An antibody Fv against an HPt domain-containing protein

One leucine gives this site its character: it sits on a helix, a greasy side chain with glutamates and an aspartate for neighbors. It belongs to our target, an HPt domain-containing protein from Novosphingobium lindaniclasticum, and our binder is an antibody Fv. Every structure and outcome here is an in silico prediction, with binding judged by a model's score for the interface and never measured.

The target sequence: MVTEARDPFAAVRARFVDRLIDDRATLAKEDALSNDAAKVTAHRLAGLAGTLGYTEVSLAAKALEALLMDKGSVTPEAGEARDLLLEQIDLLLSQ

The starting Fv: VH: EVQLVESGGGLVQPGGSLRLSCAASGYTFSVNPINWVRQAPGKGLEWVGRIIQFLDSTQYSGKFKGRFTISADTSKNTAYLQMNSLRAEDTAVYYCARPKPDAGLSLIVWGQGTLVTVSS VL: DIQMTQSPSSLSASVGDRVTITCRSSQSIKIYNGKNNLEWYQQKPGKAPKLLIYKTSNLQSGVPSRFSGSGSGTDFTLTISSLQPEDFATYYCFQNKLGQRTFGQGTKVEIK

Predicted complex (target, then binder):
Amino acid sequence: MVTEARDPFAAVRARFVDRLIDDRATLAKEDALSNDAAKVTAHRLAGLAGTLGYTEVSLAAKALEALLMDKGSVTPEAGEARDLLLEQIDLLLSQ
Amino acid sequence: EVQLVESGGGLVQPGGSLRLSCAASGYTFSVNPINWVRQAPGKGLEWVGRIIQFLDSTQYSGKFKGRFTISADTSKNTAYLQMNSLRAEDTAVYYCARPKPDAGLSLIVWGQGTLVTVSS
Amino acid sequence: DIQMTQSPSSLSASVGDRVTITCRSSQSIKIYNGKNNLEWYQQKPGKAPKLLIYKTSNLQSGVPSRFSGSGSGTDFTLTISSLQPEDFATYYCFQNKLGQRTFGQGTKVEIK
């Protein structure tokens, strides 16, 4: 009955979810992968989603971040990682 | 050029087991999911499941859960479909398919299929 | 699983005819941003399926413009505006909303 009130990450989790729609929009833009905003968003999601227990979002965000940091230009693999991250976000938001 | 080639099909008795392979070429390891789709003779397409290798994540149609297992060996660019307790209704051509980048994980690259026949 | 029901199961039409195939889902496949991950595939005998339409209405590269898709929520349509002889095939809708994916049962198009 009070278990949810004792979640030490409840406020952080709620704010994370509230922002996730905007994060998804940033990542879904046509030019997202050639834009620093996608890299910044992926970095933030990788760290925070992992801390909050959203493992699939975190792992997909880490993969995207790594691909954007390791390449001087956008690669097909980065496009695949972005699509997978969008799907994991959509699954989370659909619950 | 990206290609997928299924192998391992053949004739098997009811109750038997068979492992199919989906070998990918023309690209290196990627975040790329591999889907399995089957089609019984004269029937429609059925999605079996997929594996997302770097997430160690598998998903299955509820129809096949418990009998079929999808795995991958990323060092060989190969996905597998392990089929157990086979029944006559599992007779089908089995395809593997992967998505195209930036197309919403739609299935753009397909193999030519491998036939599994379950018959006594 | 979300069930996808196509209508009709088969049809015969003449070259030049407008052909419409519908696909209905057992529940809405709309995701939170109002979009629908609904795809259409063409399959000719003895061949693997070929992607025609993704995200409800986006035409895949190399697919003729006589193909179009529309719909939202539970009701979706594939239209061939002027049927050609090479369009003899079976057509499948495919939903891609969540971790579970589902094909429709197919619509066979025969050309007279």

Binder residues carry HC or LC, for heavy or light chain, and residues without a prefix belong to the target. Numbering runs sequentially along each chain, without an antibody numbering scheme. Each mutant is made from, and compared with, the best design so far, which we call the parent.

Our leucine is Leu84. In the starting model, the heavy chain covers it and reaches the nearby Glu80, Asp83 and Glu87, along with Leu59, Ala60 and Ala63 on another helix. The light chain shares Glu87 and extends toward Asp90, Leu91 and Arg24.

Mutant 1. We begin with HC Arg50Leu + HC Leu55Pro, which is far inferior by the score. In the parent, these CDR-H2 residues do different jobs: HC Arg50 forms a salt bridge with Glu87, and HC Leu55 rests against Leu59 and Gln88. Leucine cannot pair with a carboxylate, and proline shortens the side chain while constraining the backbone. The model finds no reliable placement for this mutant, and either substitution could be responsible.

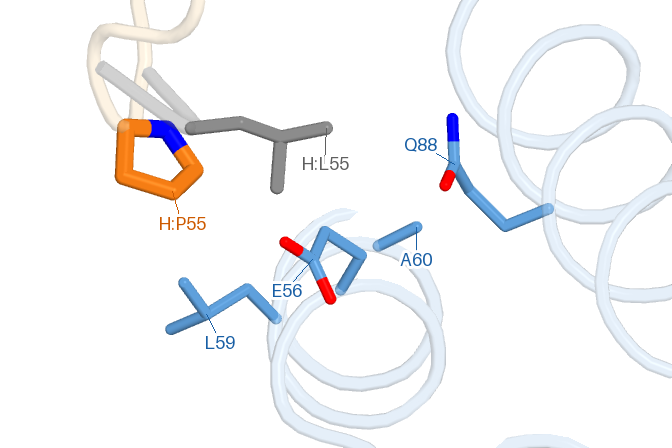
HC Leu55Pro laid onto the parent's pose near Glu56, Leu59, Ala60 and Gln88, with the old side chain gray, the new one orange and target residues blue. Dashes in these pictures mark polar contacts in a single prediction; the discussion ignores those that don't recur across predictions.

Mutant 2. HC Ser30Arg + HC Leu105Glu is predicted to be very harmful. HC Ser30, in CDR-H1, has no lasting contact to lose, whereas HC Leu105, in CDR-H3, lies across Asp83, Leu84 and Glu87. A glutamate there would put negative charge between acidic residues and take a nonpolar partner from Leu84. That is a plausible explanation, but the pose is uncertain and the arginine may contribute.

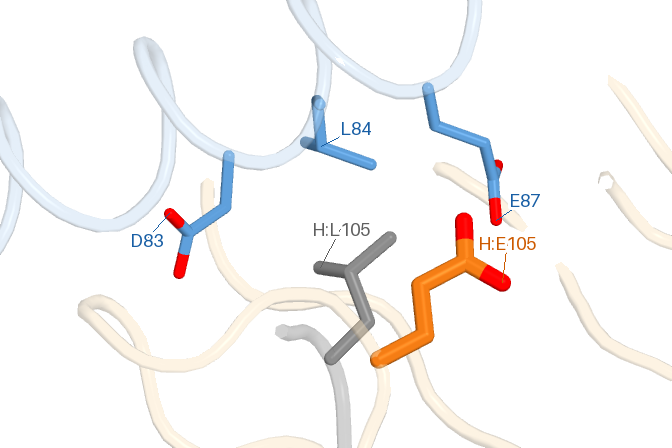
HC Leu105Glu laid onto the parent's pose, beside Asp83, Leu84 and Glu87.

Mutant 3. HC Ser30Lys, on its own, is inferior to the parent by the score. We might expect a lysine to suit an acidic surface, yet like the serine it makes no persistent contact. Meanwhile HC Val31 loses touch with Ala81, and HC Asn32 loses its hydrogen bond to Glu80. The lysine seems to unsettle its loop without finding a partner.

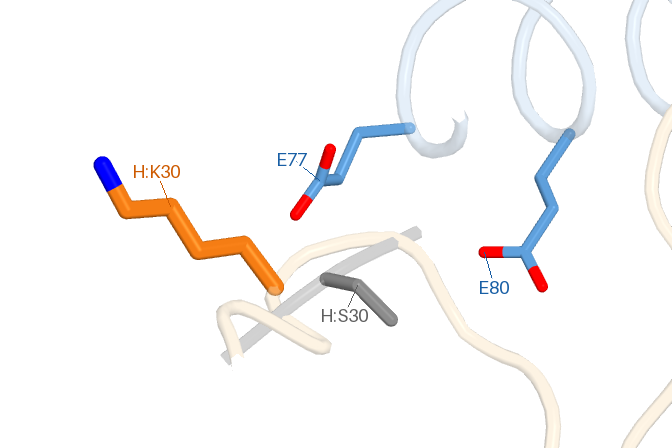
HC Ser30Lys, shown with Glu77 and Glu80.

Mutant 4. With HC Ala103Pro, the score judges the design far inferior. The parent's alanine, in CDR-H3, hydrogen-bonds to Asp83 through its backbone. Proline has no amide hydrogen to donate, and its ring restricts the shapes a loop can take. Either could explain why the model can no longer settle on a pose.

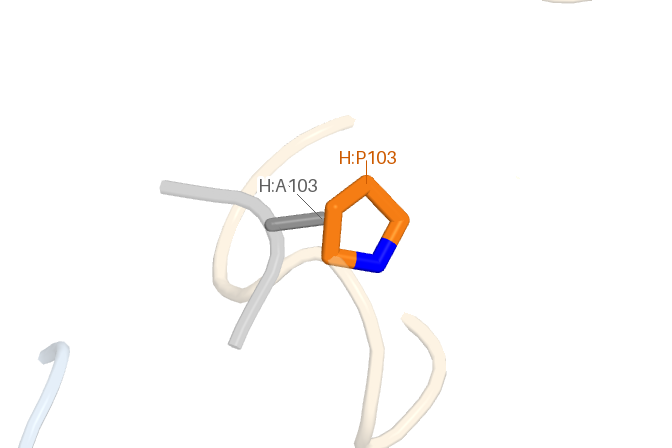
HC Ala103Pro laid onto the parent's pose, with no target residue near enough to be drawn.

Mutant 5. Next comes HC Pro33Leu + HC Arg98Pro, predicted to be strongly harmful. HC Pro33 in CDR-H1 touches Leu84, and HC Arg98 at the base of CDR-H3 makes a salt bridge with Glu80. The substitutions remove that positive charge and alter backbone flexibility in both loops. With no dependable pose, we cannot separate these effects.

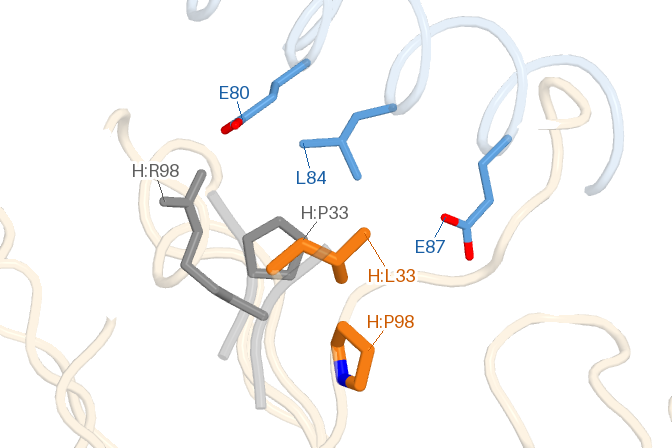
HC Pro33Leu + HC Arg98Pro, shown with Glu80, Leu84 and Glu87.

Mutant 6. HC Gln53Asp + HC Pro101Gly is superior by the score and becomes the parent. HC position 53, in CDR-H2, has no stable contact before or after. In CDR-H3, the proline lay against Pro76, Gly79 and Glu80, and the glycine instead makes a backbone hydrogen bond to Glu80. Elsewhere, HC Pro33 leaves Leu84 and HC Asp102 loses its backbone bond to Asp83. Glycine's free amide and flexibility may let the loop fit the helix better, although the gain belongs to the pair.

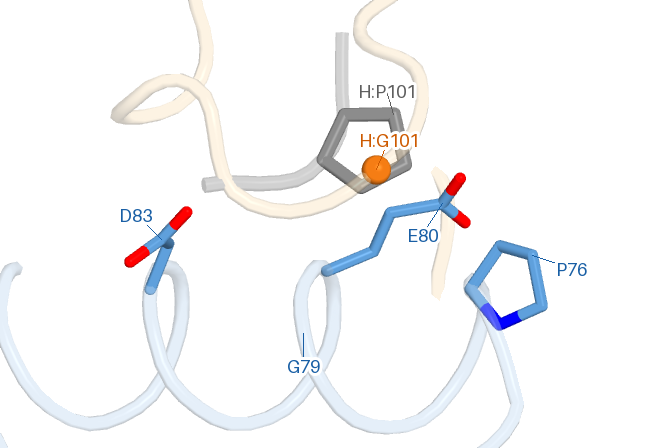
HC Pro101Gly, shown with Pro76, Gly79, Glu80 and Asp83.

Mutant 7. The prediction for HC Gly101Ala + LC Tyr32Leu is that it does great harm. In the parent, LC Tyr32 in CDR-L1 hydrogen-bonds to Arg24 and Asp90 and leans on both, as well as on Leu93. Leucine offers neither the hydroxyl nor the broad ring. Alanine, for its part, adds a methyl group where the glycine approaches Glu80. No trustworthy pose emerges to tell us which matters more.

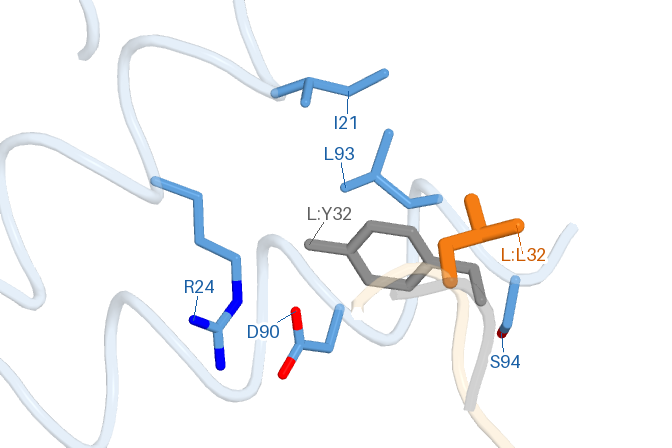
LC Tyr32Leu, shown with Ile21, Arg24, Asp90, Leu93 and Ser94.

Mutant 8. In CDR-L3, LC Asn96Val + LC Leu98Phe scores as far inferior. The asparagine only grazes Glu87, while the leucine sits against Asp90, Leu91 and Ser94. Valine would bring a nonpolar group near a carboxylate, and phenylalanine may be too bulky for its spot. Both ideas remain guesses, since the mutant cannot be placed with confidence.

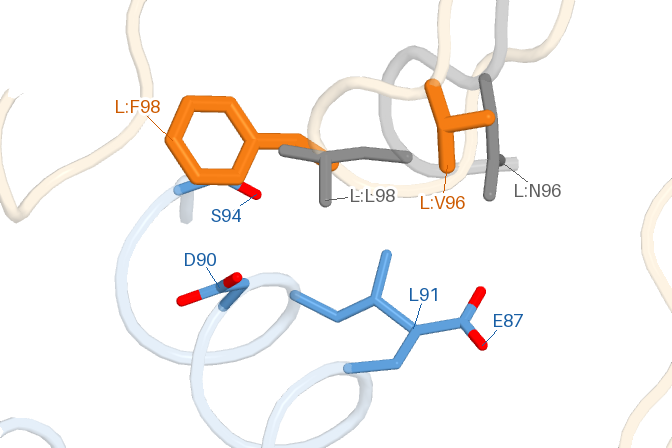
LC Asn96Val + LC Leu98Phe, shown with Glu87, Asp90, Leu91 and Ser94.

Mutant 9. LC Leu98Val alone is predicted to be harmless, scoring about level with the parent, which we keep. The shorter valine gives up regular contact with Asp90, Leu91 and Ser94, and LC Tyr32 loses its hydrogen bond to Arg24. Apparently these contacts count for little here. An interaction can be visible in a model and still be dispensable.

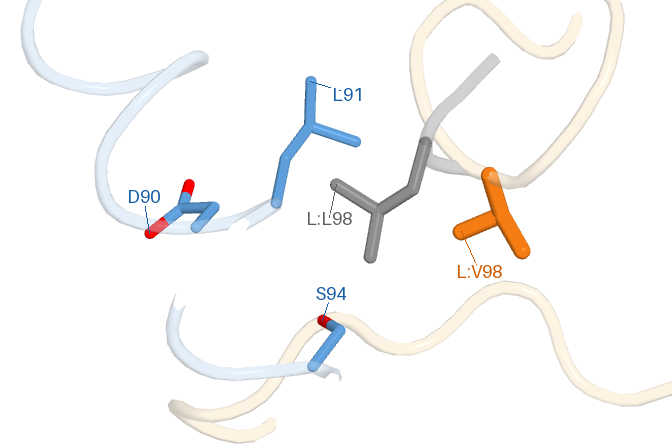
LC Leu98Val, shown with Asp90, Leu91 and Ser94.

Mutant 10. HC Asp102Ser + LC Arg101Tyr is predicted to be harmful. The CDR-H3 aspartate forms a salt bridge with Arg82, and the CDR-L3 arginine forms one with Glu87. In the mutant, the serine holds no regular contact and the tyrosine merely brushes Glu87. Lost charge pairing is the likely cost, but this mutant cannot tell us how it divides between the sites.

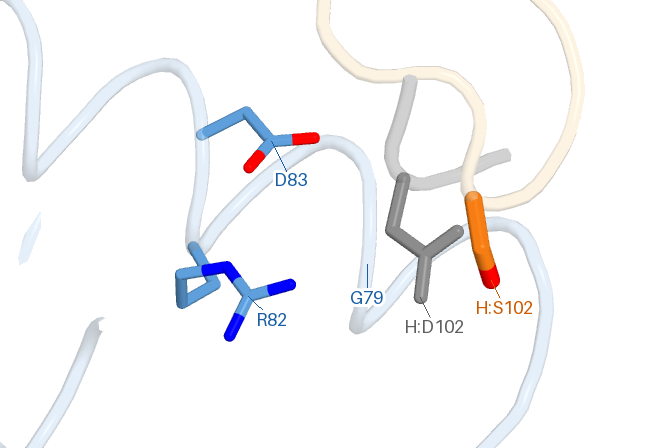
HC Asp102Ser, shown with Gly79, Arg82 and Asp83.

Mutant 11. By the score, HC Asp102Trp + LC Asn33Gly is much inferior. The whole pose shifts: the tryptophan lies on Ala63 and Leu67, where the aspartate had paired with Arg82. LC position 33, in CDR-L1, stays marginal, skimming Arg24 and Ala28 in place of Arg24 and Asp90. HC Leu55 gains contact with Leu84, and LC Lys55 pairs with Asp83 but comes close to the like-charged Arg82. The Fv also loses the HC Asn32 bond to Glu80, HC Ile52 on Leu84 and HC Phe54 on Ala60. The large ring may find its nonpolar patch at the expense of the original fit.

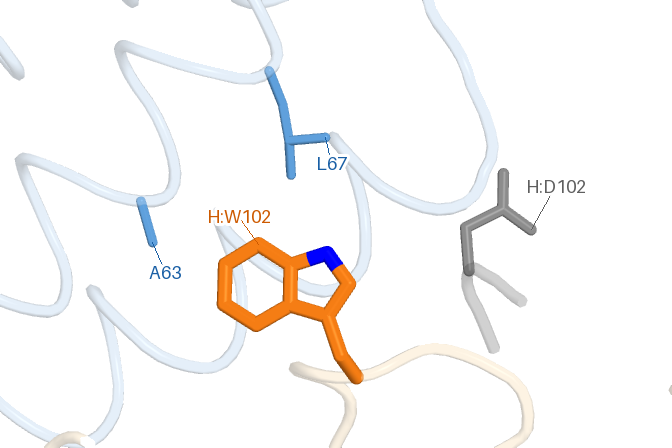
HC Asp102Trp with the parent laid onto the new pose, beside Ala63 and Leu67.

Mutant 12. HC Asn32Ser is predicted to be helpful, and we carry it forward. The asparagine in CDR-H1 both hydrogen-bonds to Glu80 and presses against it, while the serine keeps just the hydrogen bond. A compact hydroxyl may serve this carboxylate with less crowding, though the contacts alone do not explain the gain.

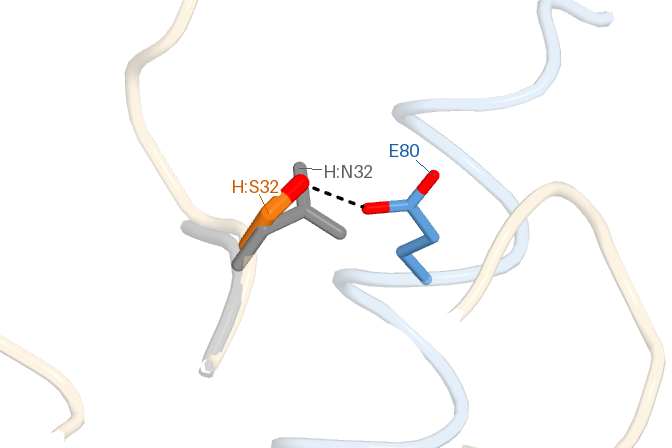
HC Asn32Ser, shown with Glu80.

Mutant 13. HC Leu105Ser comes out far inferior by the score. Where the leucine spans Asp83, Leu84 and Glu87, the serine scarcely reaches Glu87. This time the position changes alone, so we can assign it the loss. Taken with the glutamate in mutant 2, the result suggests that this spot needs nonpolar bulk to cover Leu84 and the carbon stems of its acidic neighbors.

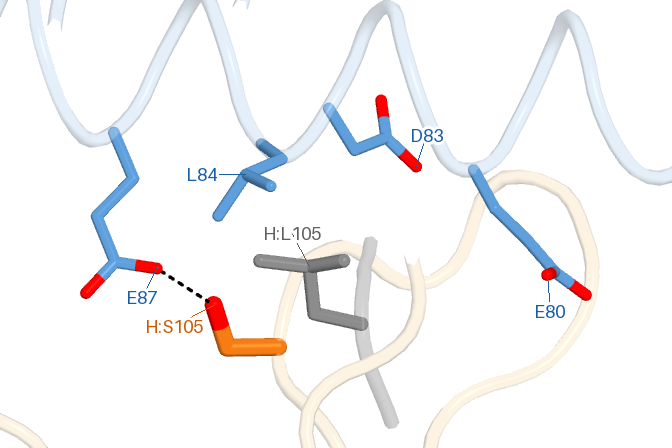
HC Leu105Ser, shown with Glu80, Asp83, Leu84 and Glu87.

Mutant 14. Back in CDR-H2, HC Leu55Thr is predicted to be very harmful. The parent's leucine reaches Leu59, Leu84 and Gln88, and threonine retains only Leu59. New contacts appear, with HC Val31 on Ala81, LC Tyr32 on Ile21 and LC Asn96 hydrogen-bonded to Glu87, but they do not compensate. We can infer that the position needs a nonpolar side chain long enough to bridge the helices, which the proline of mutant 1 also fails to supply.

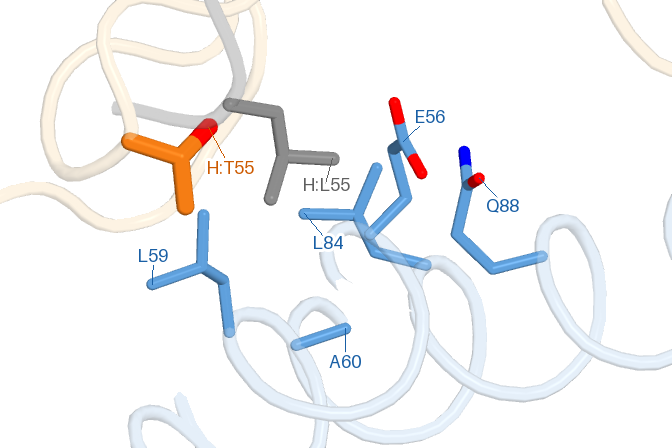
HC Leu55Thr, shown with Glu56, Leu59, Ala60, Leu84 and Gln88.

Mutant 15. The score finds HC Lys100Tyr + HC Asp102Ser superior, making it the new parent. Going in, these CDR-H3 residues are only loosely engaged, the lysine with Glu80 and the aspartate with Arg82 and Asp83. Now the tyrosine rests on Pro76, a natural partner for an aromatic ring, and the serine hydrogen-bonds to Arg82. HC Ala103 recovers a backbone bond to Asp83 that had lapsed, while HC Gly101 loses one to Glu80. Serine also removes a negative charge near Asp83, which may help. Recall that the same serine appears in mutant 10, with a different companion and parent and the opposite result, so we credit the combination.

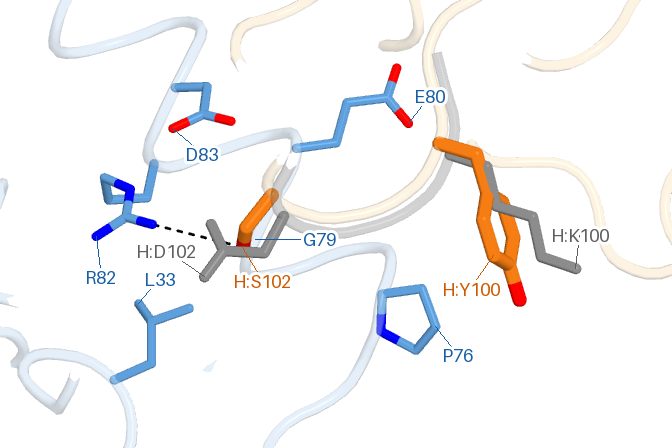
HC Lys100Tyr + HC Asp102Ser, shown with Leu33, Pro76, Gly79, Glu80, Arg82 and Asp83.

Mutant 16. HC Gly101Leu + LC Asn33Asp is inferior by the score. The parent's glycine still has a hydrogen bond from main chain to main chain with Glu80, and the leucine trades it for contact with Pro76. LC Asp33 makes a salt bridge with Arg24, which the asparagine hardly touched, and HC Pro33 returns to Leu84. However, HC Phe54 leaves Leu59, HC Ala103 loses its bond to Asp83, and LC Ile31 leaves Asp90. A side chain at HC position 101 may push the loop off the helix, which would also fit mutant 7, but neither tests that alone.

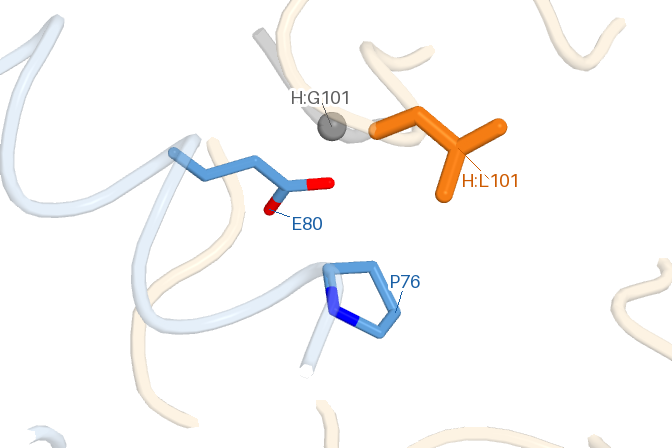
HC Gly101Leu, shown with Pro76 and Glu80.

The best design overall is therefore mutant 15, carrying HC Asn32Ser + HC Gln53Asp + HC Lys100Tyr + HC Pro101Gly + HC Asp102Ser. It is far superior to the starting Fv by the score, and its predicted interface is confident.

The final Fv: VH: EVQLVESGGGLVQPGGSLRLSCAASGYTFSVSPINWVRQAPGKGLEWVGRIIDFLDSTQYSGKFKGRFTISADTSKNTAYLQMNSLRAEDTAVYYCARPYGSAGLSLIVWGQGTLVTVSS VL: DIQMTQSPSSLSASVGDRVTITCRSSQSIKIYNGKNNLEWYQQKPGKAPKLLIYKTSNLQSGVPSRFSGSGSGTDFTLTISSLQPEDFATYYCFQNKLGQRTFGQGTKVEIK

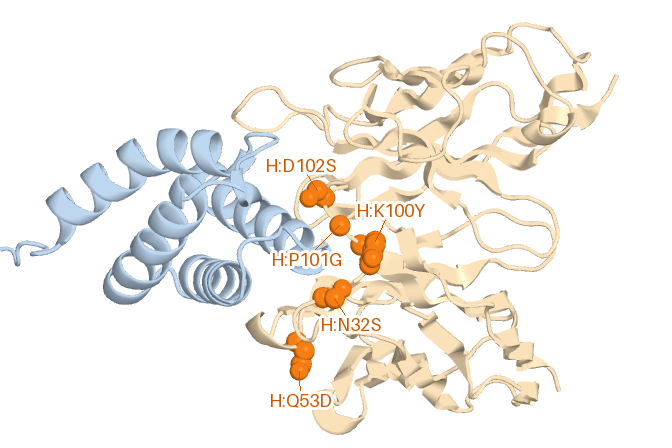
The whole final complex, with the target pale blue, the binder pale orange and the side chains that differ from the start as orange spheres.

So what does this target want? The predictions favor a nonpolar cover over Leu84 and Leu59, provided by HC Ile52, HC Phe54, HC Leu55 and HC Leu105. The evidence is clearest for those leucines, since a smaller polar replacement at either is very costly.

Around that cover, the favored design meets the acids with HC Arg98 and HC Ser32 at Glu80, and HC Arg50 and LC Arg101 at Glu87, although no arginine is replaced alone. CDR-H3 lies close along the helix, with HC Gly101 bonding to Glu80 and the backbones of HC Ala103 and HC Gly104 to Asp83. HC Tyr100 covers Pro76, and HC Ser102 offers Arg82 a small polar partner. At the other end, LC Tyr32 brings a ring and a hydroxyl to Arg24, Asp90 and Leu93, while LC position 98 accepts leucine or valine.

The predictions argue against proline at HC position 103 and lysine at HC position 30. Less firmly, they discourage stripping the arginines, adding bulk at HC positions 101 and 102, or gaining a peripheral salt bridge at the expense of the fit along the central helix.